Substitutions in a minibinder against an SRPBCC domain-containing protein

The target is an SRPBCC domain-containing protein from Halobacteriales.

Target sequence: MPEVSASIDVPAPPSVVWRVLTDVDAYPQWNTLLSVDGEFAVGEAVAARLSVPGLPTVSFSPEITVIEPARELRWRSRLFGYDAEHSFLLVPQNDGTTRFVQHETIDGPFAGRIVDRLGRRMRRGFEQMNVGLRRRATELTER

Starting binder sequence: GIDFDVDLDALSLEELMDVELDVLESFDEKGQKDLGNEEYSRKLQFLAEVADKIAKKFAAQGDTRDAIRYYDGKRQVSDQYEERQRKKAAQ

A model of the two together, with the target as the first chain:
Amino acid sequence: MPEVSASIDVPAPPSVVWRVLTDVDAYPQWNTLLSVDGEFAVGEAVAARLSVPGLPTVSFSPEITVIEPARELRWRSRLFGYDAEHSFLLVPQNDGTTRFVQHETIDGPFAGRIVDRLGRRMRRGFEQMNVGLRRRATELTER
Amino acid sequence: GIDFDVDLDALSLEELMDVELDVLESFDEKGQKDLGNEEYSRKLQFLAEVADKIAKKFAAQGDTRDAIRYYDGKRQVSDQYEERQRKKAAQ
């Protein structure tokens, strides 16, 4: 199955990273990839907008499928011509920091072509969000 | 460059998808940020036209789920075009 992934090391414990990830009202302050309205609850959808660099912004309604506090937030969604499953993974490190991973799998009649042609741009969007999250989490731990 | 004058009705579903991806790959941040960039605006309009044709191809195959996806996609791109025009007029 075609997939796109990006990760970053965050100098903050998973509980802080989780707070940053789940405080959707603060996303406009740091999150260049996503805006989200609503609250995360398994089986519920939120209203979201996706802004991959350069591409038109797309509104979608991802449904939350997994909430494991300080470990994983997962959702599934339908976008232009494909279905997506996106995981935000918080991997605790031995030194108390977190590796934050975005991993997306894509399904549909053109999923392979989409990843082949747009995958680098999608990954860049994940990377930009990851940098914003790291910055935000670092600010919170330095307080 | 993008050929905005191509006869979309003459294209297969596979060819329409290639056109869609060509348009999507051609977007860049400079064009997005420059509200006066007419080519970016034309690409949004064209993308909506392509999505419409793809939706109709899926509908003709009885593939209702994929047809709805592309009609929804057409609407979203059209909304982005209108929002861009509104922002341009407000400058």

Every structure and binding outcome described here comes from computation, and none has been measured.

1. Would D18->A, F58->L and E83->D tighten or loosen the starting binder's grip on the target? Result: Loosen it, the prediction says. Alanine in helix 1 gives up a salt bridge to target R113, and the smaller leucine in helix 3 no longer reaches target F110. The shortened acid in helix 4 still pairs with target R49, so the first two substitutions are the likelier causes. The starting binder remains the baseline, the design from which the next mutant is made.

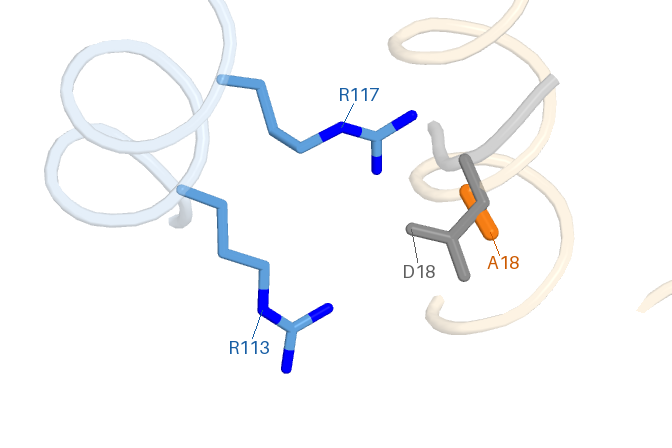
D18->A beside target R113 and R117, with the old side chain in gray, the new one in orange and target residues in blue. Each close-up shows one of several predicted models, with close polar atoms joined by dashes; the text follows the consensus of the predictions, so the two can differ.

2. What happens to affinity when L21->Y and Q76->T are introduced into the binder? Result: Predicted affinity falls sharply. Tyrosine in helix 1 still lies against target R113, I114 and R117 but leaves L118. Threonine in helix 4 trades a hydrogen bond to the target's S59 backbone for contact with V58. Bonds to the target loop at G54 and L55 also vanish, perhaps because the bulky ring disturbs how the binder sits. The baseline stays.

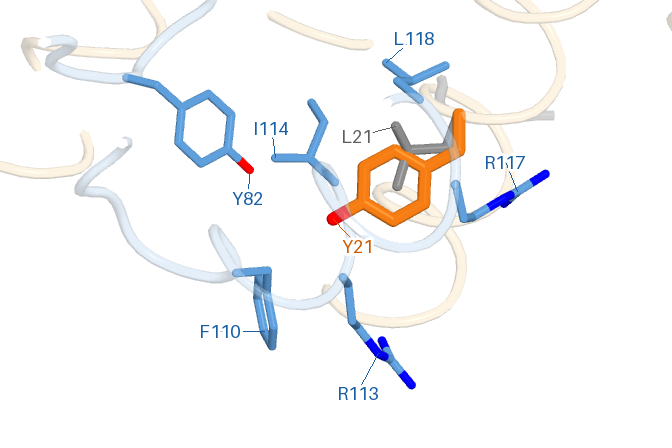
L21->Y among target F110, R113, I114, R117 and L118.

3. With F27->I and R65->D, is binding tightened or loosened? Result: Seemingly neither, as modelled. Binder loop residue 27 keeps target P56 but loses L55 and a backbone hydrogen bond to R121. In helix 4, position 65 loses its salt bridge to target D83. These contacts may be dispensable, or offset by gains such as a bridge from binder D18 to target R117. Neither substitution is kept.

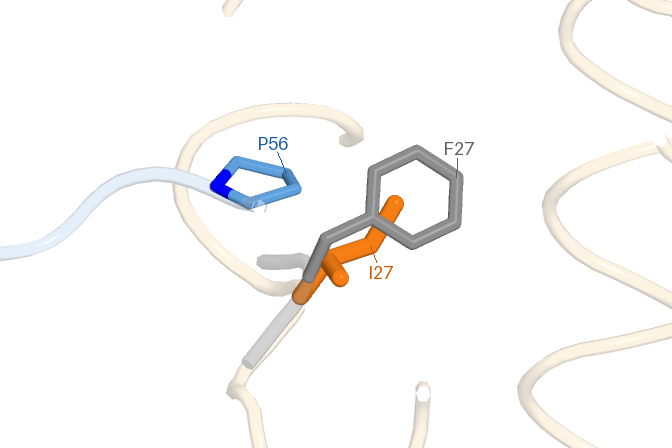
F27->I beside target P56, with the old binder laid onto the new pose.

4. Would Y40->F and V77->N strengthen or weaken the hold on the target? Result: Weaken it greatly, by prediction. Without its hydroxyl, residue 40 in helix 3 cannot hydrogen-bond to the target's G54 backbone. Polar asparagine in helix 4 only grazes target F80, a hydrophobic ring that valine rests against. Either loss could be responsible, and the baseline stands.

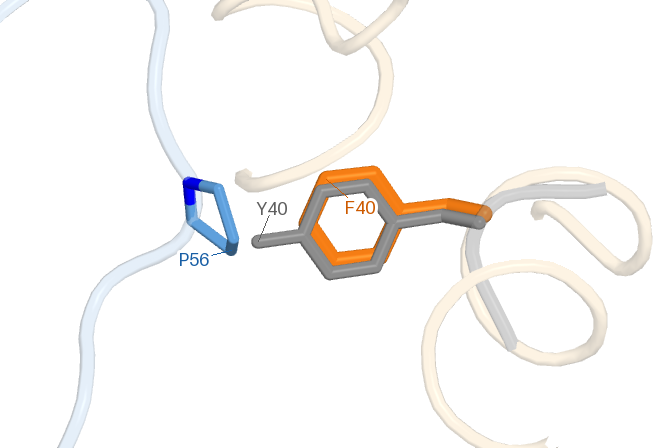
Y40->F near target P56, with the old binder overlaid on the new pose.

5. How does affinity respond to E25->Y, Y40->P and G73->F? Result: Computed affinity drops steeply. Tyrosine in helix 1 leans on target R121 but forfeits the salt bridge to R117. Proline removes the bond to target G54 and may distort helix 3. Phenylalanine in helix 4 gains contact with target F80, but any benefit appears outweighed. All three are dropped.

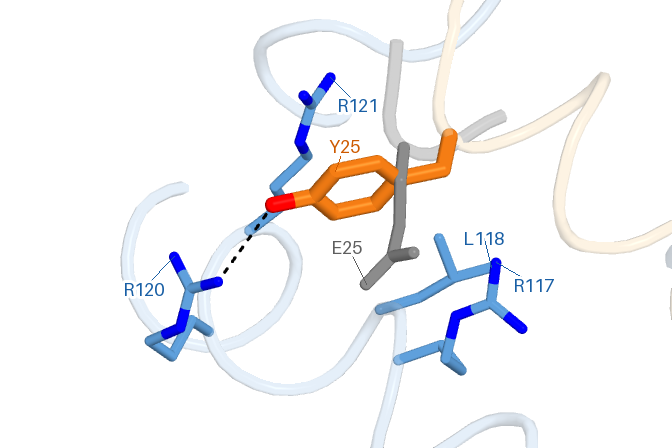
E25->Y with target R117, L118, R120 and R121.

6. With L21->I and Y70->M, is binding tightened or loosened? Result: Tightened, by the look of the prediction. Isoleucine keeps target R113, I114 and R117 while letting go of L118, so losing L118 alone is unlikely to explain mutant 2. Methionine in helix 4 has less contact with target G81 than tyrosine does. The benefit may be indirect, as binder L24 now meets target F80 and binder Q76 bonds to the target's R78 backbone. This mutant becomes the baseline.

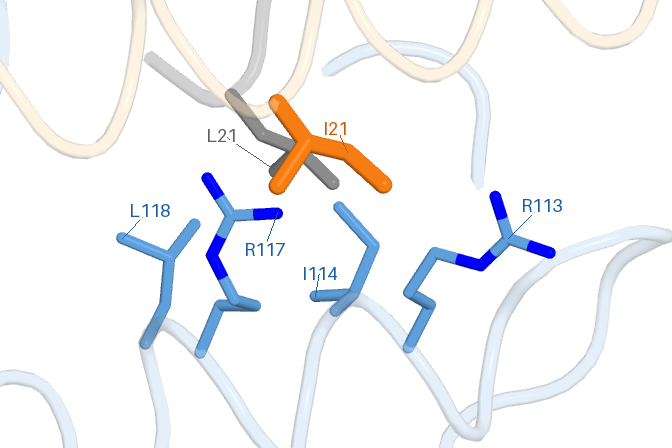
L21->I against target R113, I114, R117 and L118.

7. Would Q32->E and A51->Y tighten or loosen the grip? Result: Tighten it, as computed. In helix 2, residue 32 moves its hydrogen bonds from the target's G54 and L55 backbone to T57. In helix 3, where alanine has no steady contact, tyrosine lies against target F80 and bonds to its backbone. A ring with a polar tip plausibly suits that aromatic loop residue, though the two substitutions cannot be credited separately. Both join the baseline.

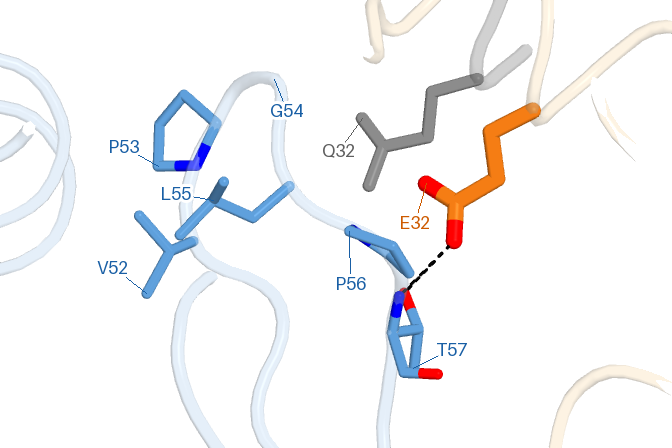
Q32->E along the target stretch from V52 to T57.

8. What happens to affinity when Y40->N and R69->K are introduced? Result: Predicted affinity falls a long way. Asparagine loses tyrosine's light touch on target L55 and P56. Lysine in helix 4 keeps the salt bridge to target D83 but not to D107, perhaps because spanning both takes arginine's broader charged group. Binder Y40 already lacks its bond to target G54 in this baseline, so any cost there has another source. Neither is carried forward.

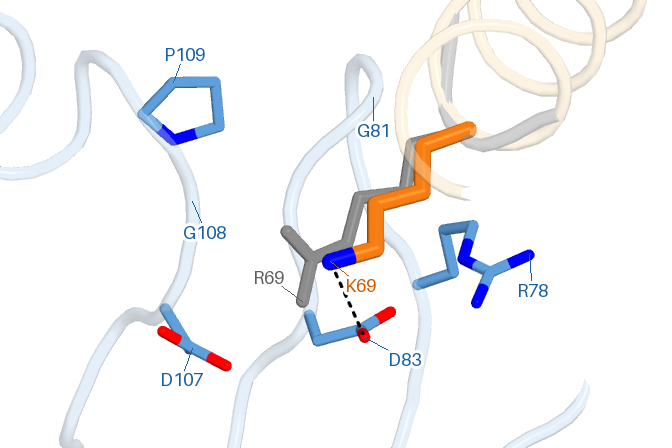
R69->K near target R78, D83 and D107.

9. With F27->I and E29->R, is binding firmer or looser? Result: Much looser, going by the model. Isoleucine lies along target G54, L55 and P56 but loses the backbone bond to R121. Arginine in helix 2 leaves target P53 and bonds to the backbone of S51 and V52, while binder V77 parts from target F80. F27->I is tolerated in mutant 3, which casts suspicion on E29->R or the pairing, although that baseline is different. Both are discarded.

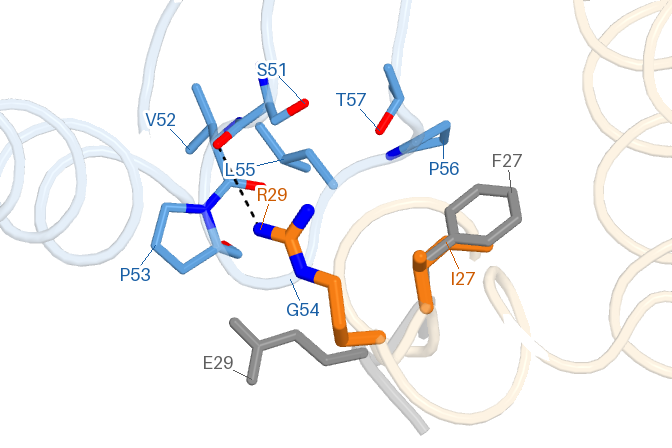
F27->I and E29->R beside target residues S51 to T57.

10. Would E25->D, R65->K and D66->N tighten or loosen the grip? Result: Likely neither, the prediction suggests. Aspartate keeps glutamate's contacts and adds a salt bridge to target R121, while lysine loses the bridge to target D83. Residue 66 in helix 4 meets target P109 either way. The gain and loss may cancel, or both may be minor. The baseline is unchanged.

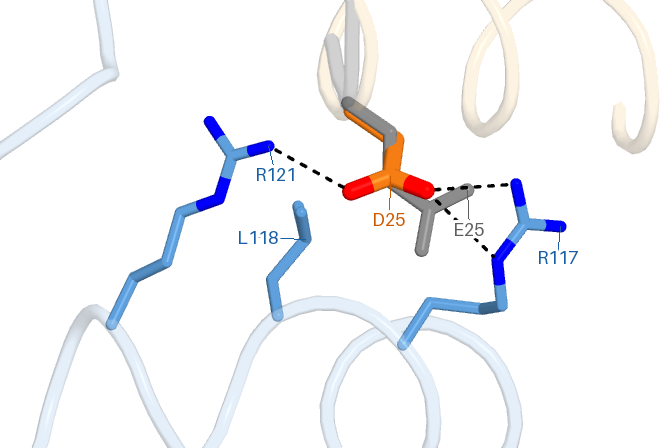
E25->D facing target R117, L118 and R121.

11. What becomes of affinity with E20->M, E25->D and Q80->A? Result: Predicted affinity rises. In helix 1, glutamate at 20 only brushes target F80, Y82 and I114, whereas methionine settles against Y82. Aspartate again adds the bridge to target R121, and alanine in helix 4 gives up a bond to the target's T57 backbone. Replacing a charge beside hydrophobic residues is a plausible source of the gain, though it is not tested alone. All three enter the baseline.

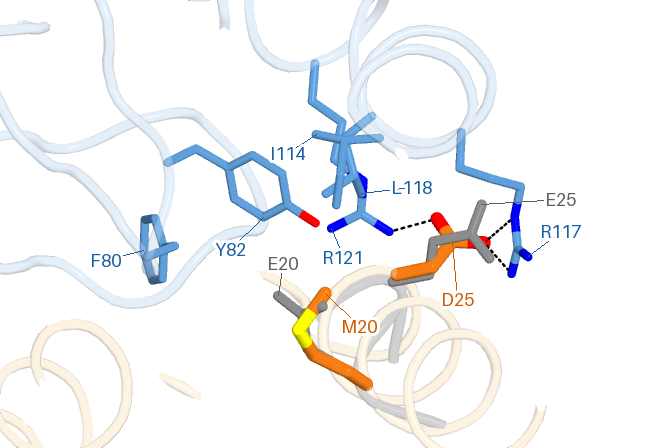
E25->D and E20->M with target F80, Y82, I114, R117, L118 and R121.

12. With E14->D, D25->Q and E83->W, is binding tightened or loosened? Result: Apparently neither, as computed. Aspartate in helix 1 retains the salt bridge to target R113 but loses contact with F110. Glutamine exchanges the bridges to target R117 and R121 for hydrogen bonds to R117, and tryptophan rests against target R49 in place of a charge pair. The new contacts may make up for the old. The baseline stays.

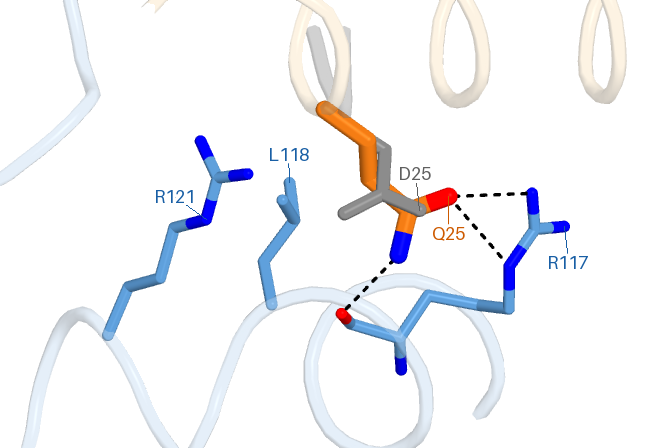
D25->Q next to target R117, L118 and R121.

13. Would D25->E and D28->N strengthen or weaken the hold? Result: Probably neither, in the model. Glutamate keeps the salt bridge to target R117 and loses the one to R121. Binder loop residue 28, previously just skimming target G54, forms a backbone-to-backbone hydrogen bond with it. Together with mutant 10, this suggests the R121 bridge is not decisive. Neither substitution is kept.

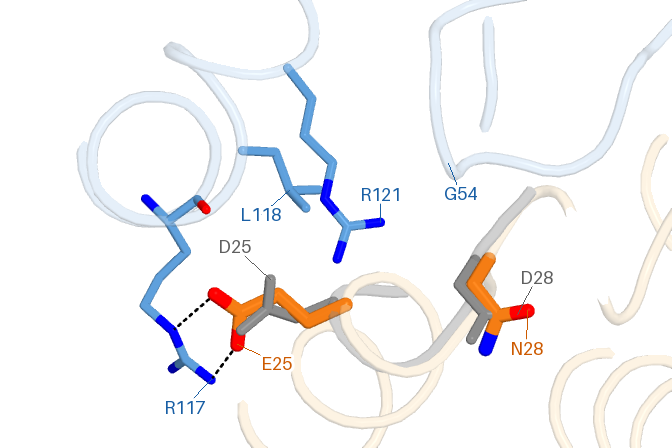
D25->E and D28->N with target G54, R117, L118 and R121.

14. What happens to affinity when R69->F, M70->S and Q76->W are introduced? Result: Modelled affinity plunges. Phenylalanine cannot form salt bridges to target D83 and D107 and ends up by V58 and F80. Serine loses methionine's contacts with target G81, Y82 and P109. Tryptophan has no steady partner, whereas glutamine bonds to the target backbone at S59 and F80. The binder shifts position, suggesting that these helix 4 residues together help to seat it. The baseline stands.

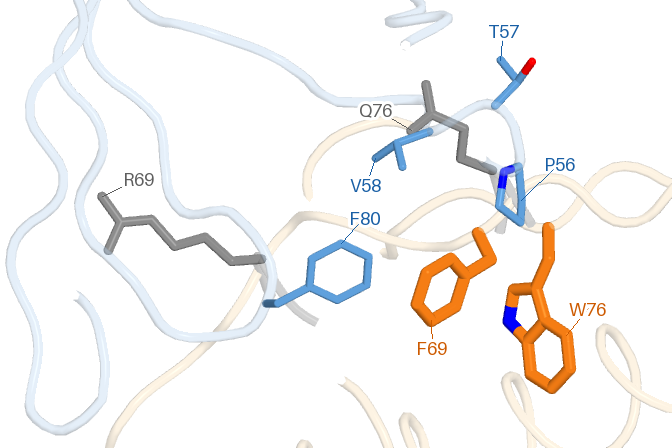
R69->F and Q76->W near target P56, T57, V58 and F80, with the old binder laid onto the new pose.

15. With E14->M, E29->R and R69->E, is binding tightened or loosened? Result: Loosened, judging by the prediction. Methionine keeps target F110 but loses the salt bridge to R113, and arginine at 29 only grazes the target around P53. Glutamate at 69 pairs with target R78, but gives up the bridges to D83 and D107 and puts a like charge beside D83. Poorer charge matching is a reasonable explanation. None is carried forward.

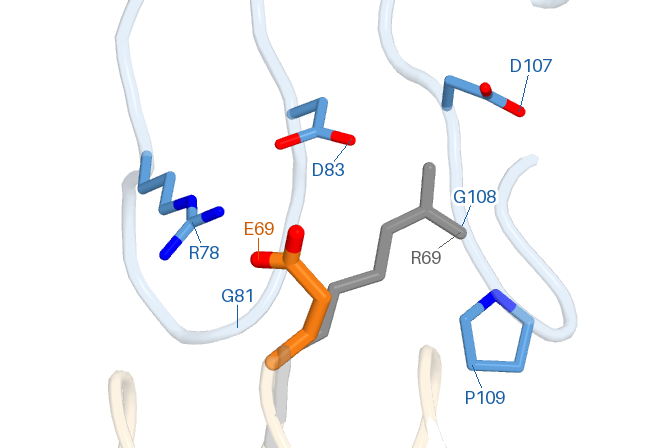
R69->E among target R78, D83 and D107.

16. Would D5->N and E14->D tighten or loosen the grip? Result: Little change is expected either way. Binder loop residue 5 has no steady target contact in either form. The shorter acid at 14 no longer nestles against target F110 and R113 but keeps its salt bridge to R113, so that close fit seems dispensable. The baseline is retained.

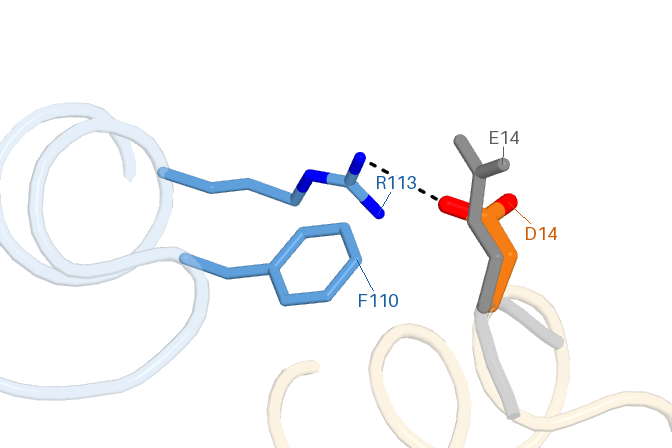
E14->D beside target F110 and R113.

17. How does affinity respond to I68->V and M70->I? Result: Predicted affinity holds about steady. Residue 68 in helix 4 hardly reaches target R78 before or after. Isoleucine at 70 keeps target P109 but loses G81 and Y82, while binder R69 gains a bond to the target's D107 backbone. Position 70 appears to accept another hydrophobic shape, but the baseline stays.

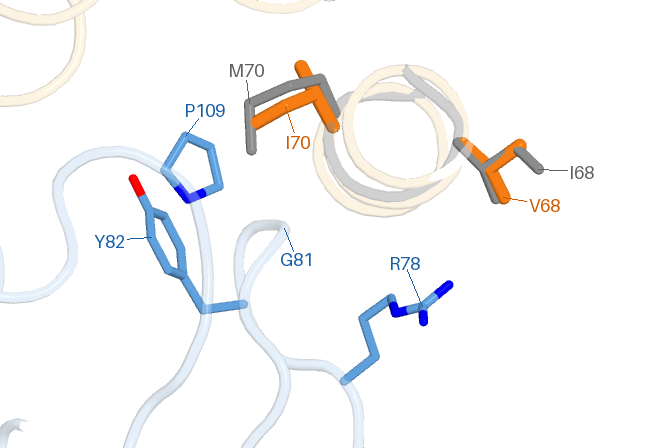
M70->I and I68->V with target R78, G81, Y82 and P109.

18. With M17->L, D25->E and K87->R, is binding firmer or looser? Result: Seemingly neither, by prediction. Leucine in helix 1 covers target P109 and F110 as methionine does, and glutamate again loses the bridge to target R121. Arginine in helix 4 avoids lysine's close approach to the like-charged target R49. Binder E32 also loses its bonds to target T57, so small gains and losses may balance. None is kept.

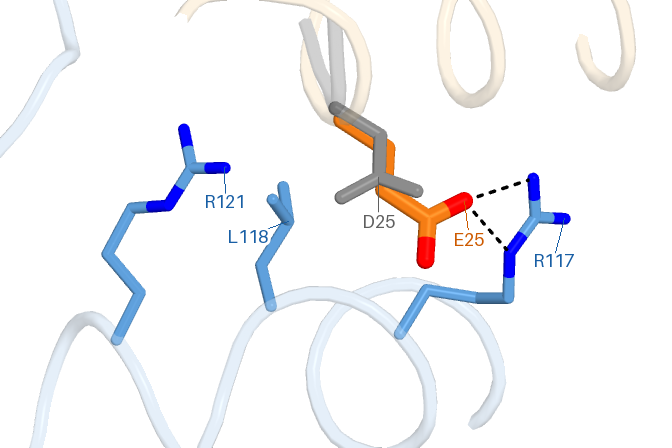
D25->E alongside target R117, L118 and R121.

The best design overall is mutant 11, which carries E20->M, L21->I, E25->D, Q32->E, A51->Y, Y70->M and Q80->A. It is predicted to bind far better than the starting binder, and its interface is modelled with confidence.

Final binder sequence: GIDFDVDLDALSLEELMDVMIDVLDSFDEKGEKDLGNEEYSRKLQFLAEVYDKIAKKFAAQGDTRDAIRMYDGKRQVSDAYEERQRKKAAQ

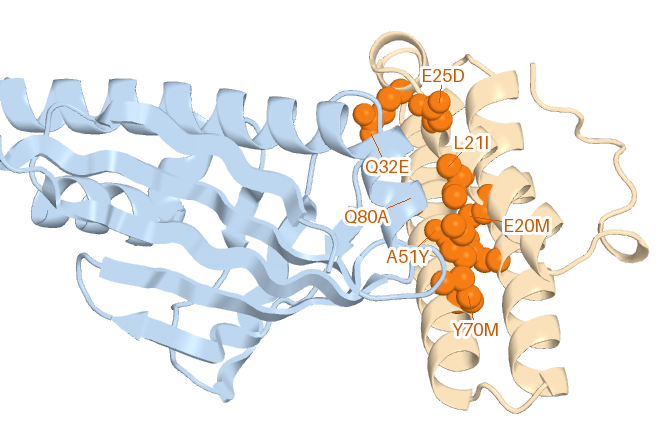
The whole final complex, with the target in pale blue, the binder in pale orange and side chains that differ from the start as orange spheres.

What does this target want from a binder? Since the substitutions come in groups, preferences at single positions are inferences. On binder helix 1, the predictions favor acids at 14, 18, 22 and 25 facing target R113, R117 and R121, with either acid length tolerated at 14 and 25. Between them they favor hydrophobic side chains: methionine or leucine at 17 for target P109 and F110, methionine at 20 for Y82, isoleucine at 21 for I114, and leucine at 24 for L55, F80 and L118.

Around target F80, the predictions favor binder Y51 and V77, with Q76 bonding to the target backbone. They also favor arginine at 69 to span target D83 and D107, and methionine or isoleucine at 70 against target P109. The binder's salt bridges from 65 and 83 look more negotiable.

The predictions argue against replacing binder Y40, R69 or Q76, since every mutant that does so fares worse. Tyrosine at 21 or 25, arginine at 29, asparagine at 77, and the loss of D18 and F58 likewise appear only in mutants with weaker predicted binding.